# A minibinder for a WYL domain protein from Sinobaca

A valine sits on a strand of our target, a WYL domain-containing protein from Sinobaca, with tyrosines nearby and lysines and arginines all around. Facing it is a helical minibinder of 91 residues. Every structure and binding effect we discuss is computed, and none has been measured.

The target sequence: MEGILERAMEEQAPVQLVYESKSGITQRTITIYKNDTERIIAYCHSKKAVRSFRKRCILAVQPIKKRYPAVI

The starting binder: HLRLKFRRIRRLVRRYFNRIFNILIRNGFSRDQLDFFVFLMAGLADPEDEDDLYDLIDAFRDFLESYGGWSERDWGVFEDFFREFYRIMNQ

Here is the predicted structure of the unmutated complex.
């Protein structure tokens, strides 16, 4: 997981995050601004806002595989 | 208590948004830096929970502290914003 987060941040490449919060499990597309020891700070595309994601609550992170015209 | 706290933070963000944005423009901040500020303020105005608020305010402080050129007056505006933030959060 850590390697995927670090590479995605360096490339400014969007990733899909499966995240467990008190309100349940969600899937979010994010672009990472900062990768700290306990959390990441990221732009959440659906909310159009910066969010904090606690690493212990991240269940999965995956690159976007769909044919997506991403220019990194 | 939590809903009232979130509403008060949203009002705080509205009160300071234009003043801080203009300070950033006068100091030559890039489009990417201004976008980060706008989206960070959006996050503070509609947080997921209290921890999100604390993490985002820390990110904002780090953002401001990475620039070493603040005038005393402009830094005072930021200090007033942070003081009010923590006052609301401690209620």
């Amino acid at each position: 997981m850590e390697g995927i987060l670090e590479r995605a941040m360096e490339e400014q490449a969007p990733v899909q995050l499966v995240y467990e919060s008190k309100s349940g499990i969600t899937q979010r597309t994010i672009t990472i601004y900062k990768n700290d020891t306990e959390r990441i700070i990221a732009y959440c595309h659906s909310k159009k806002a910066v969010r904090s994601f606690r690493k212990r609550c991240i269940l999965a992170v995956q690159p976007i595989k769909k044919r997506y015209p991403a220019v990194i | 208590h939590l809903r009232l706290k979130f509403r008060r933070i949203r009002r705080l963000v509205r009160r300071y948004f234009n003043r801080i944005f203009n300070i950033l423009i006068r100091n030559g901040f890039s489009r990417d830096q201004l976008d980060f500020f706008v989206f960070l303020m959006a996050g503070l105005a509609d947080p997921e929970d209290e921890d999100d608020l604390y993490d985002l305010i820390d990110a904002f402080r780090d953002f401001l502290e990475s620039y070493g050129g603040w005038s005393e007056r402009d830094w005072g505006v930021f200090e007033d914003f942070f003081r009010e933030f923590y006052r609301i959060m401690n209620q």

That valine is target V50. The binder's helix 2 lays hydrophobic side chains on and around it, while helix 3 and the preceding loop bring carboxylates to the basic surroundings. Each variant is built on, and compared with, the parent sequence, meaning the best design so far.

## The surface around the valine

We begin with F39N/F63Q. Binder F39 rests on target Y43, K48 and A49 and forms a backbone hydrogen bond with V50, while F63 has no lasting contact. Predicted affinity goes down. N39 keeps the backbone bond, touches Y43 and hydrogen-bonds to target Y33, but loses K48 and A49. The smaller footprint may be the cost, though F63Q could contribute.

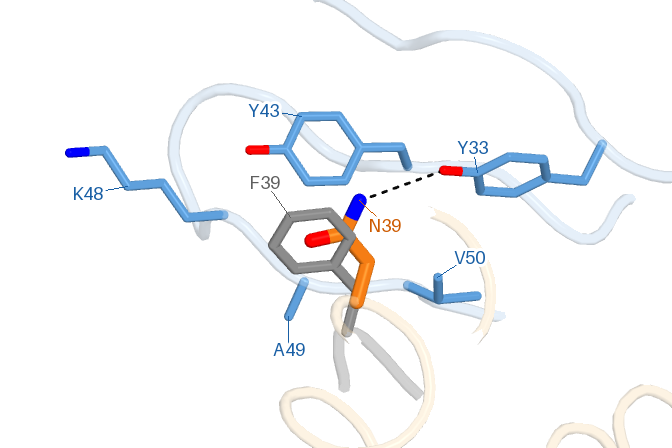
F39N beside target Y33, Y43, K48, A49 and V50, with the old side chain gray, the new one orange and target residues blue. The close-ups each come from a single predicted structure, whose polar contacts are dashed; the description keeps to bonds found in a majority of the models.

Next is L40R/D52E/L56Q. Both binder leucines lie against target V50, L56 also meets R51, and D52 hydrogen-bonds to the backbone of target S52. The combination is predicted to weaken binding severely. No reliable binding pose emerges. Polar groups around the valine are a plausible cause, but we cannot separate the mutations here.

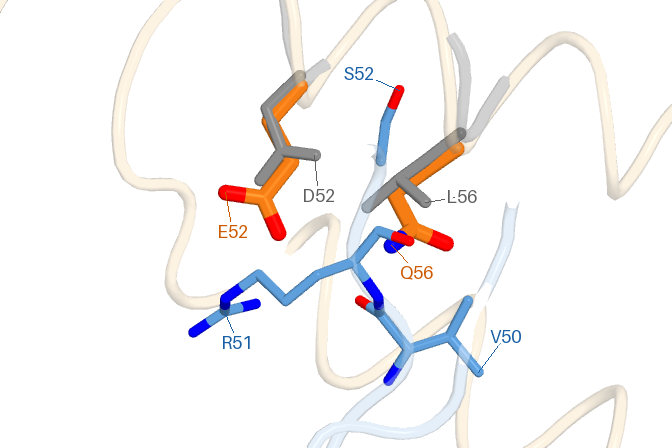
D52E and L56Q, overlaid on the parent's pose, with target V50, R51 and S52.

F36A/F39W/G43I reshapes helix 2, where F36 covers target Y33 and V50, F39 sits as before, and G43 only grazes A49 and V50. Should these mutations be made, recognition is expected to deteriorate sharply. The binder has no convincing placement, perhaps because one position loses bulk while the others become crowded.

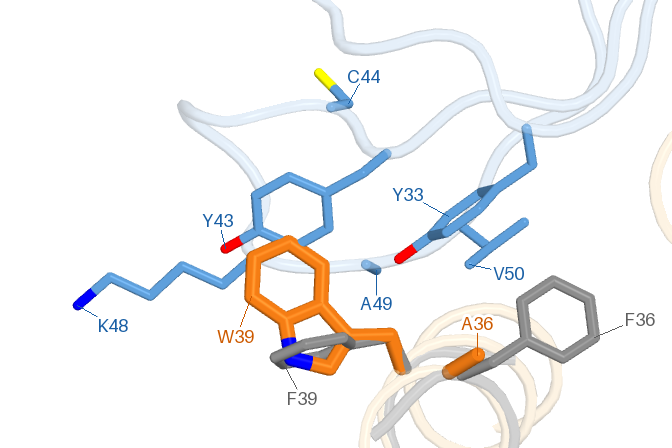
F36A and F39W, overlaid on the parent's pose, with target Y33, Y43, A49 and V50.

A59K replaces a binder methyl group that leans on target I41. With it, the modelled complex seems far more loosely bound. Its geometry becomes uncertain. Lysine probably lacks room here, and it brings positive charge near target R39.

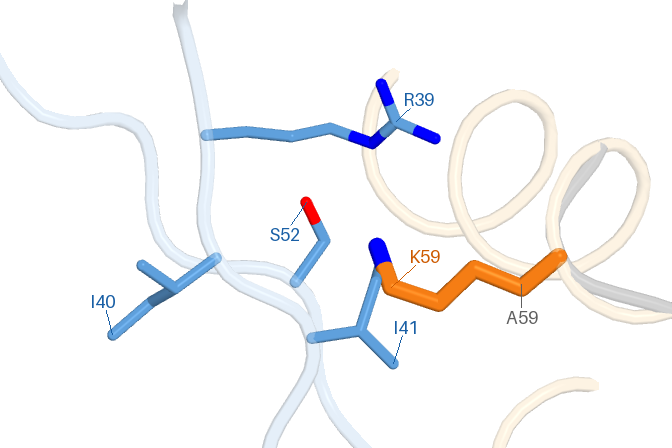
A59K, overlaid on the parent's pose, with target R39, I40, I41 and S52.

## The acidic face of helix 3

Now take D52E alone, at the aspartate bonded to the backbone of target S52. This variant behaves as an improved binder in the predictions and becomes the parent sequence. E52 keeps that bond, lies along target R51 and forms a salt bridge with it. The extra methylene apparently supplies the reach, which also points to the leucine mutations as the trouble in L40R/D52E/L56Q.

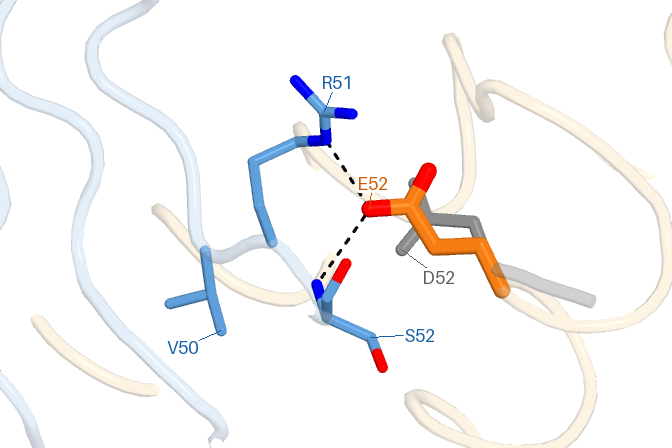
D52E with target V50, R51 and S52.

D55M changes an aspartate that sits against target R39 and S52, hydrogen-bonds to the serine and pairs with the charges of R39 and R54. Modeling suggests that the binder loses much of its affinity. No dependable pose remains, presumably because methionine offers those arginines no countercharge.

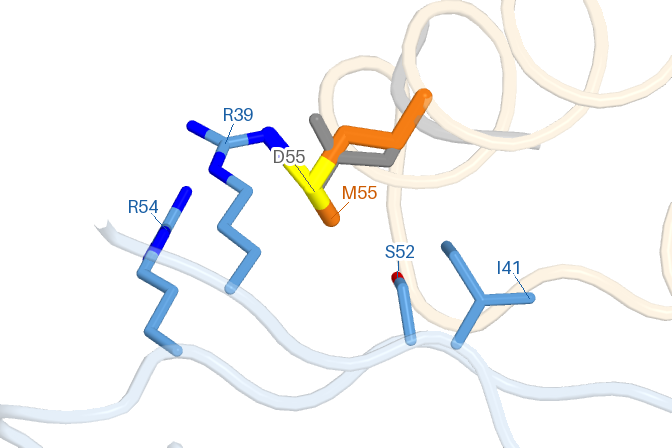
D55M with target R39, I41, S52 and R54.

A42G/E52A trims binder A42, which touches target A49, and E52, which holds R51 and S52. Predicted affinity falls steeply. The arrangement of the chains is left in doubt. Losing the carboxylate could explain this, but glycine also removes packing and may loosen helix 2.

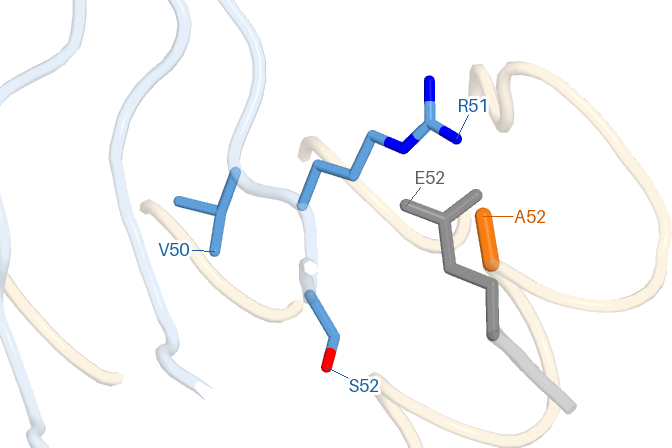
E52A with target V50, R51 and S52.

D62E lengthens the binder's salt-bridge partner for target K34. It is predicted to have essentially no effect on binding, and we keep D62. Glutamate makes the same bridge, so a flexible lysine can probably accommodate either length.

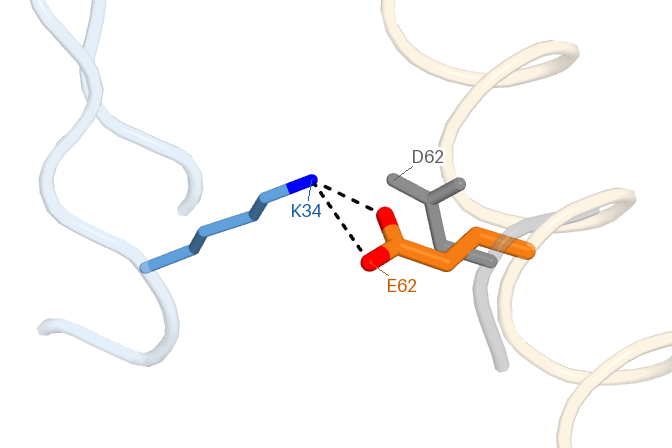
D62E with target K34.

F36I/E52D alters the binder's ring over target Y33 and V50 and shortens the glutamate paired with R51. If both are made, recognition is expected to suffer badly. We get no trustworthy pose. Since the starting design has one with D52, and differs from this variant only by F36I, the isoleucine is implicated. It likely cannot cover what the flat ring covers.

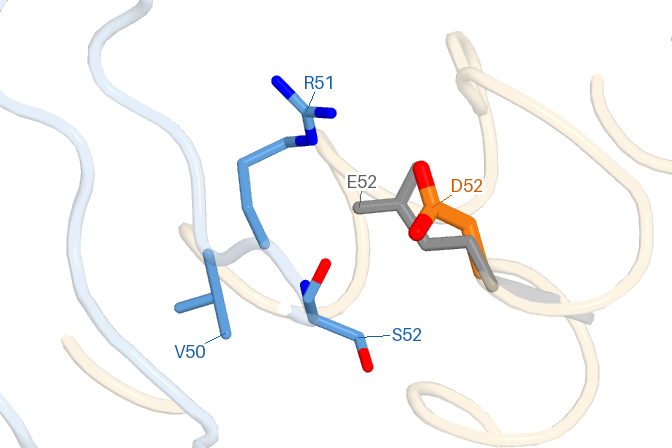
E52D, overlaid on the parent's pose, with target V50, R51 and S52.

In D46W/E52Q/L56Y, we replace the acids paired with target K47 and R51, along with the leucine on V50 and R51. The predicted complex seems much less tightly bound. It settles into no clear orientation, and either lost charge or added bulk could be responsible.

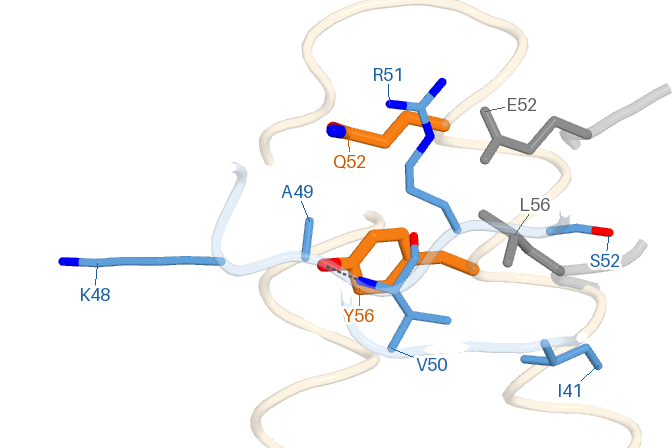
L56Y and E52Q with target I41, V50, R51 and S52.

## Helix 2 and the target's strand edge

Consider Q33K/D35N/A42R. Binder Q33 and D35 make no persistent contact, and A42 touches target A49. The variant is modelled as a stronger binder, and all three mutations enter the parent sequence. R42 stays against A49 and adds a hydrogen bond to the backbone of target K48, while K33 and N35 remain unengaged. That bond is an appealing explanation, although no variant isolates it.

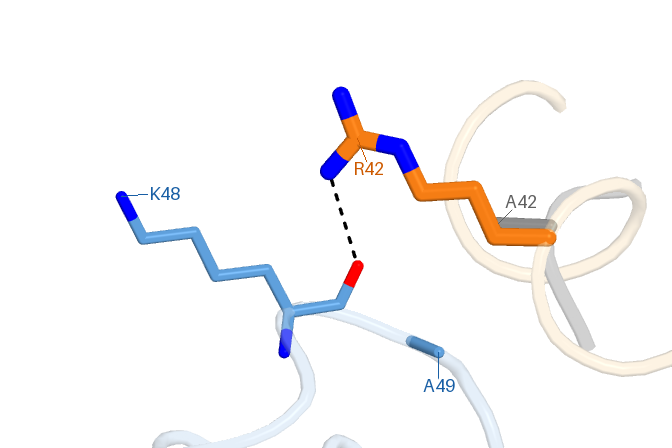
A42R with target K48 and A49.

F39L returns to the binder's ring on target Y43, K48 and A49. Modeling indicates that the binder gives up affinity. Leucine retains Y43, A49 and the backbone bond to V50, but misses K48. Asparagine misses it too, suggesting that the breadth of the ring matters beyond simple hydrophobicity.

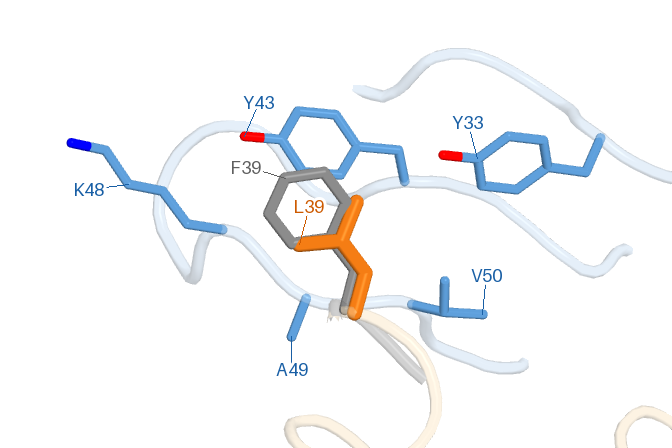
F39L with target Y33, Y43, K48, A49 and V50.

## Helix 3 and the loop before it

D51N/L56R changes a binder aspartate that just brushes target R54 and the leucine on V50 and R51. Computed affinity drops a long way. No pose is credible. An arginine between a valine and another arginine looks unfavorable, though neutralizing D51 may matter too.

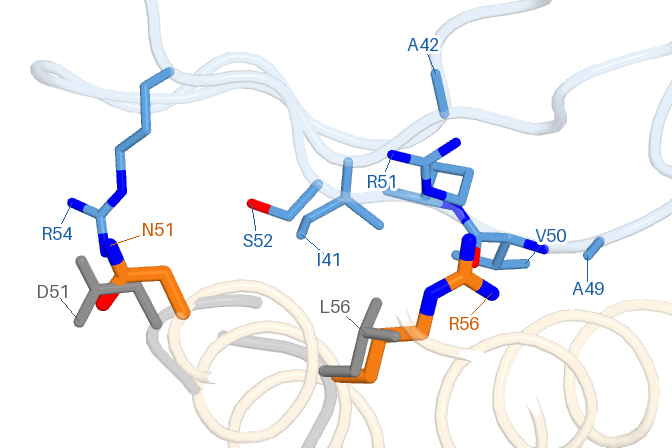
L56R and D51N, overlaid on the parent's pose, with target V50, R51, S52 and R54.

D55E extends the acid that, in this parent, contacts target R39, hydrogen-bonds to S52 and pairs with R54. It is predicted to weaken binding. Yet E55 keeps all those interactions, and binder D51 gains a salt bridge to R54. The contacts do not explain the loss.

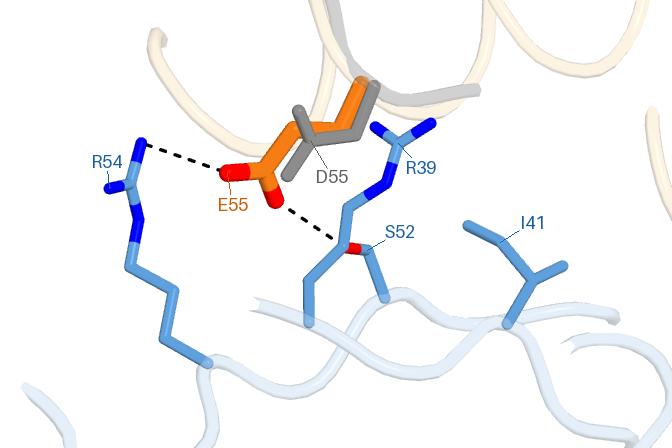
D55E with target R39, I41, S52 and R54.

E48H takes us to the binder's loop. E48 pairs with target R51 in the starting design, but now hydrogen-bonds to S21 and S23. Should histidine replace it, the predictions say recognition will deteriorate greatly. The pose becomes unreliable, perhaps because a mostly neutral ring cannot stand in for a carboxylate among these hydroxyls.

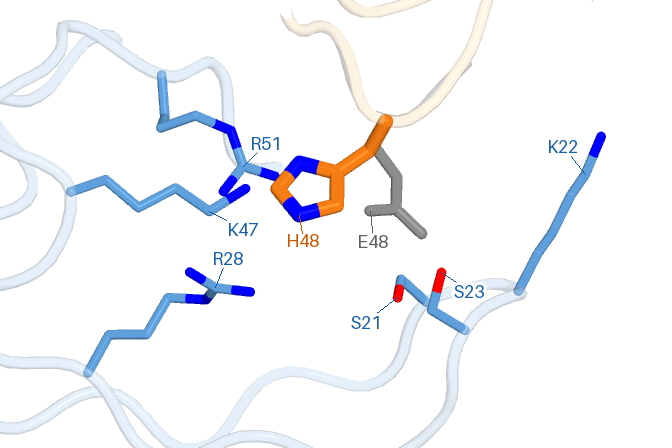
E48H, overlaid on the parent's pose, with target S21, K22, S23 and R51.

L56V shortens the binder side chain lying on target V50 and R51. With it, the computed complex seems more loosely bound. V56 hardly reaches V50 and loses R51, and a new bridge from binder D51 to target R54 does not make up the difference. Leucine's length appears necessary to fill this space.

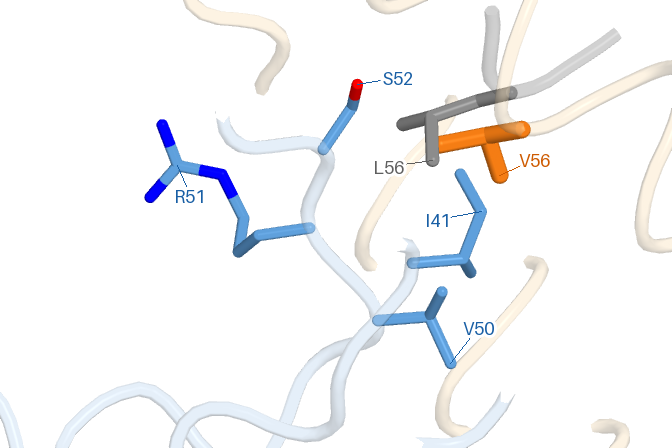
L56V with target I41, V50, R51 and S52.

D55Y/L56W puts aromatics in place of the acid beside target R39, S52 and R54 and the leucine on V50 and R51. This variant behaves as a heavily compromised binder in the model. No well-defined complex results. Crowding and the missing charge are both plausible causes.

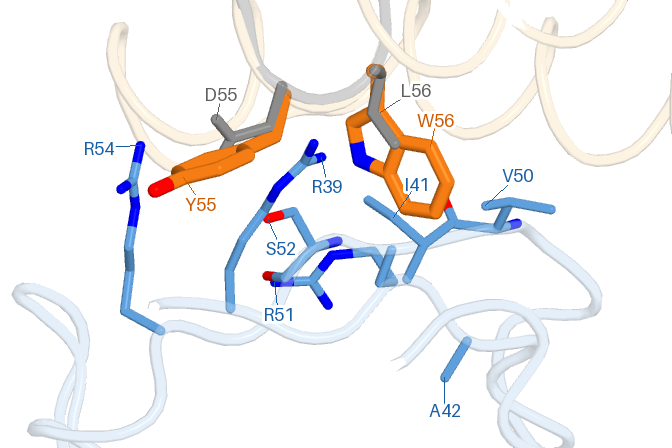
D55Y and L56W, overlaid on the parent's pose, with target R39, V50, R51, S52 and R54.

E48L exchanges the glutamate bonded to target S21 and S23 for a hydrocarbon. Modeling suggests a large loss of affinity. L48 finds no stable contact with the target. Together with the histidine result, this suggests that the position needs a carboxylate's charge and hydrogen bonding.

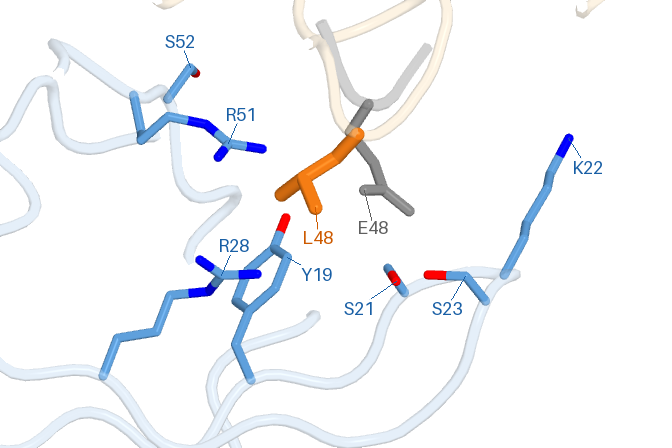
E48L with target S21, K22, S23 and R51.

H1S/D51E changes the binder's first residue, which has no regular target contact, and the aspartate skimming target R54. Predicted affinity goes up, and both mutations are kept. E51 lies against R54 and forms salt bridges with target R54 and R56, while S1 remains unengaged. Longer reach is the likely reason, though H1S is not tested separately.

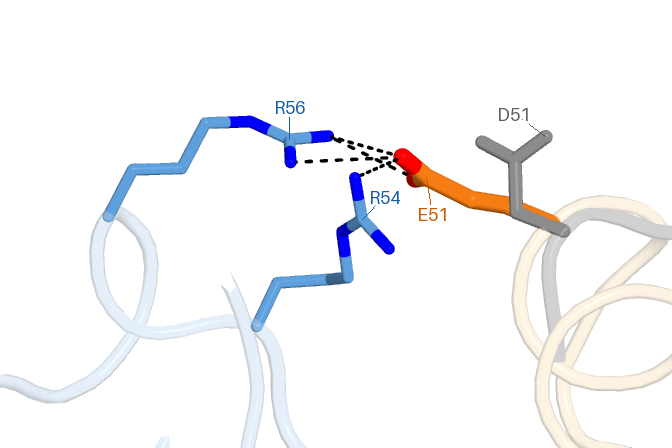
D51E with target R54 and R56.

## The interface as a whole

This last variant is the best overall, carrying H1S/Q33K/D35N/A42R/D51E/D52E. It is predicted to bind far better than the starting design, with a confidently modelled interface.

Its sequence: SLRLKFRRIRRLVRRYFNRIFNILIRNGFSRDKLNFFVFLMRGLADPEDEEELYDLIDAFRDFLESYGGWSERDWGVFEDFFREFYRIMNQ

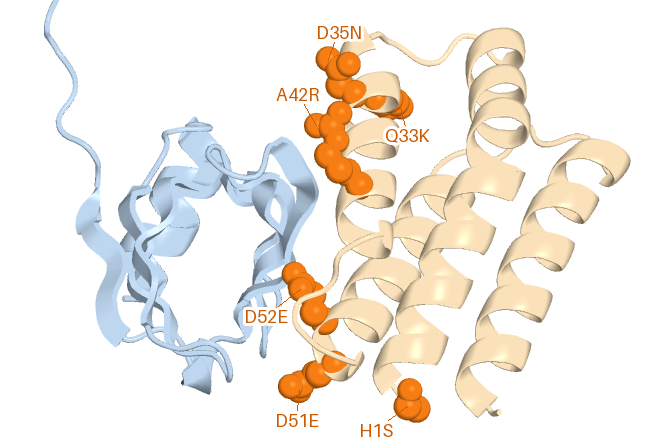
The final complex, with the target pale blue, the binder pale orange and side chains that differ from the start as orange spheres.

So what does this target want? The predictions favor a fitted hydrophobic center around target V50: phenylalanine at binder positions 36 and 39, leucine at 56, and a small residue at 59 against target I41. Binder L40 also covers the valine, and R42 reaches the backbone of target K48, though neither is tested alone.

Around that center, they favor carboxylates of particular lengths. Binder E48 serves target S21 and S23, E51 reaches R54 and R56, and E52 engages R51 and S52. Binder position 55 prefers aspartate for target R39, S52 and R54, while either acid at 62 suits K34. Binder D46 pairs with target K47, but its individual worth is untested.

The predictions argue against shrinking the central hydrophobic side chains, putting lysine at binder position 59, or removing the acids at 48 and 55. Bulky or polar residues at 56 also fare poorly, though only in combinations. And lengthening an acid is favored here only where it reaches a new partner.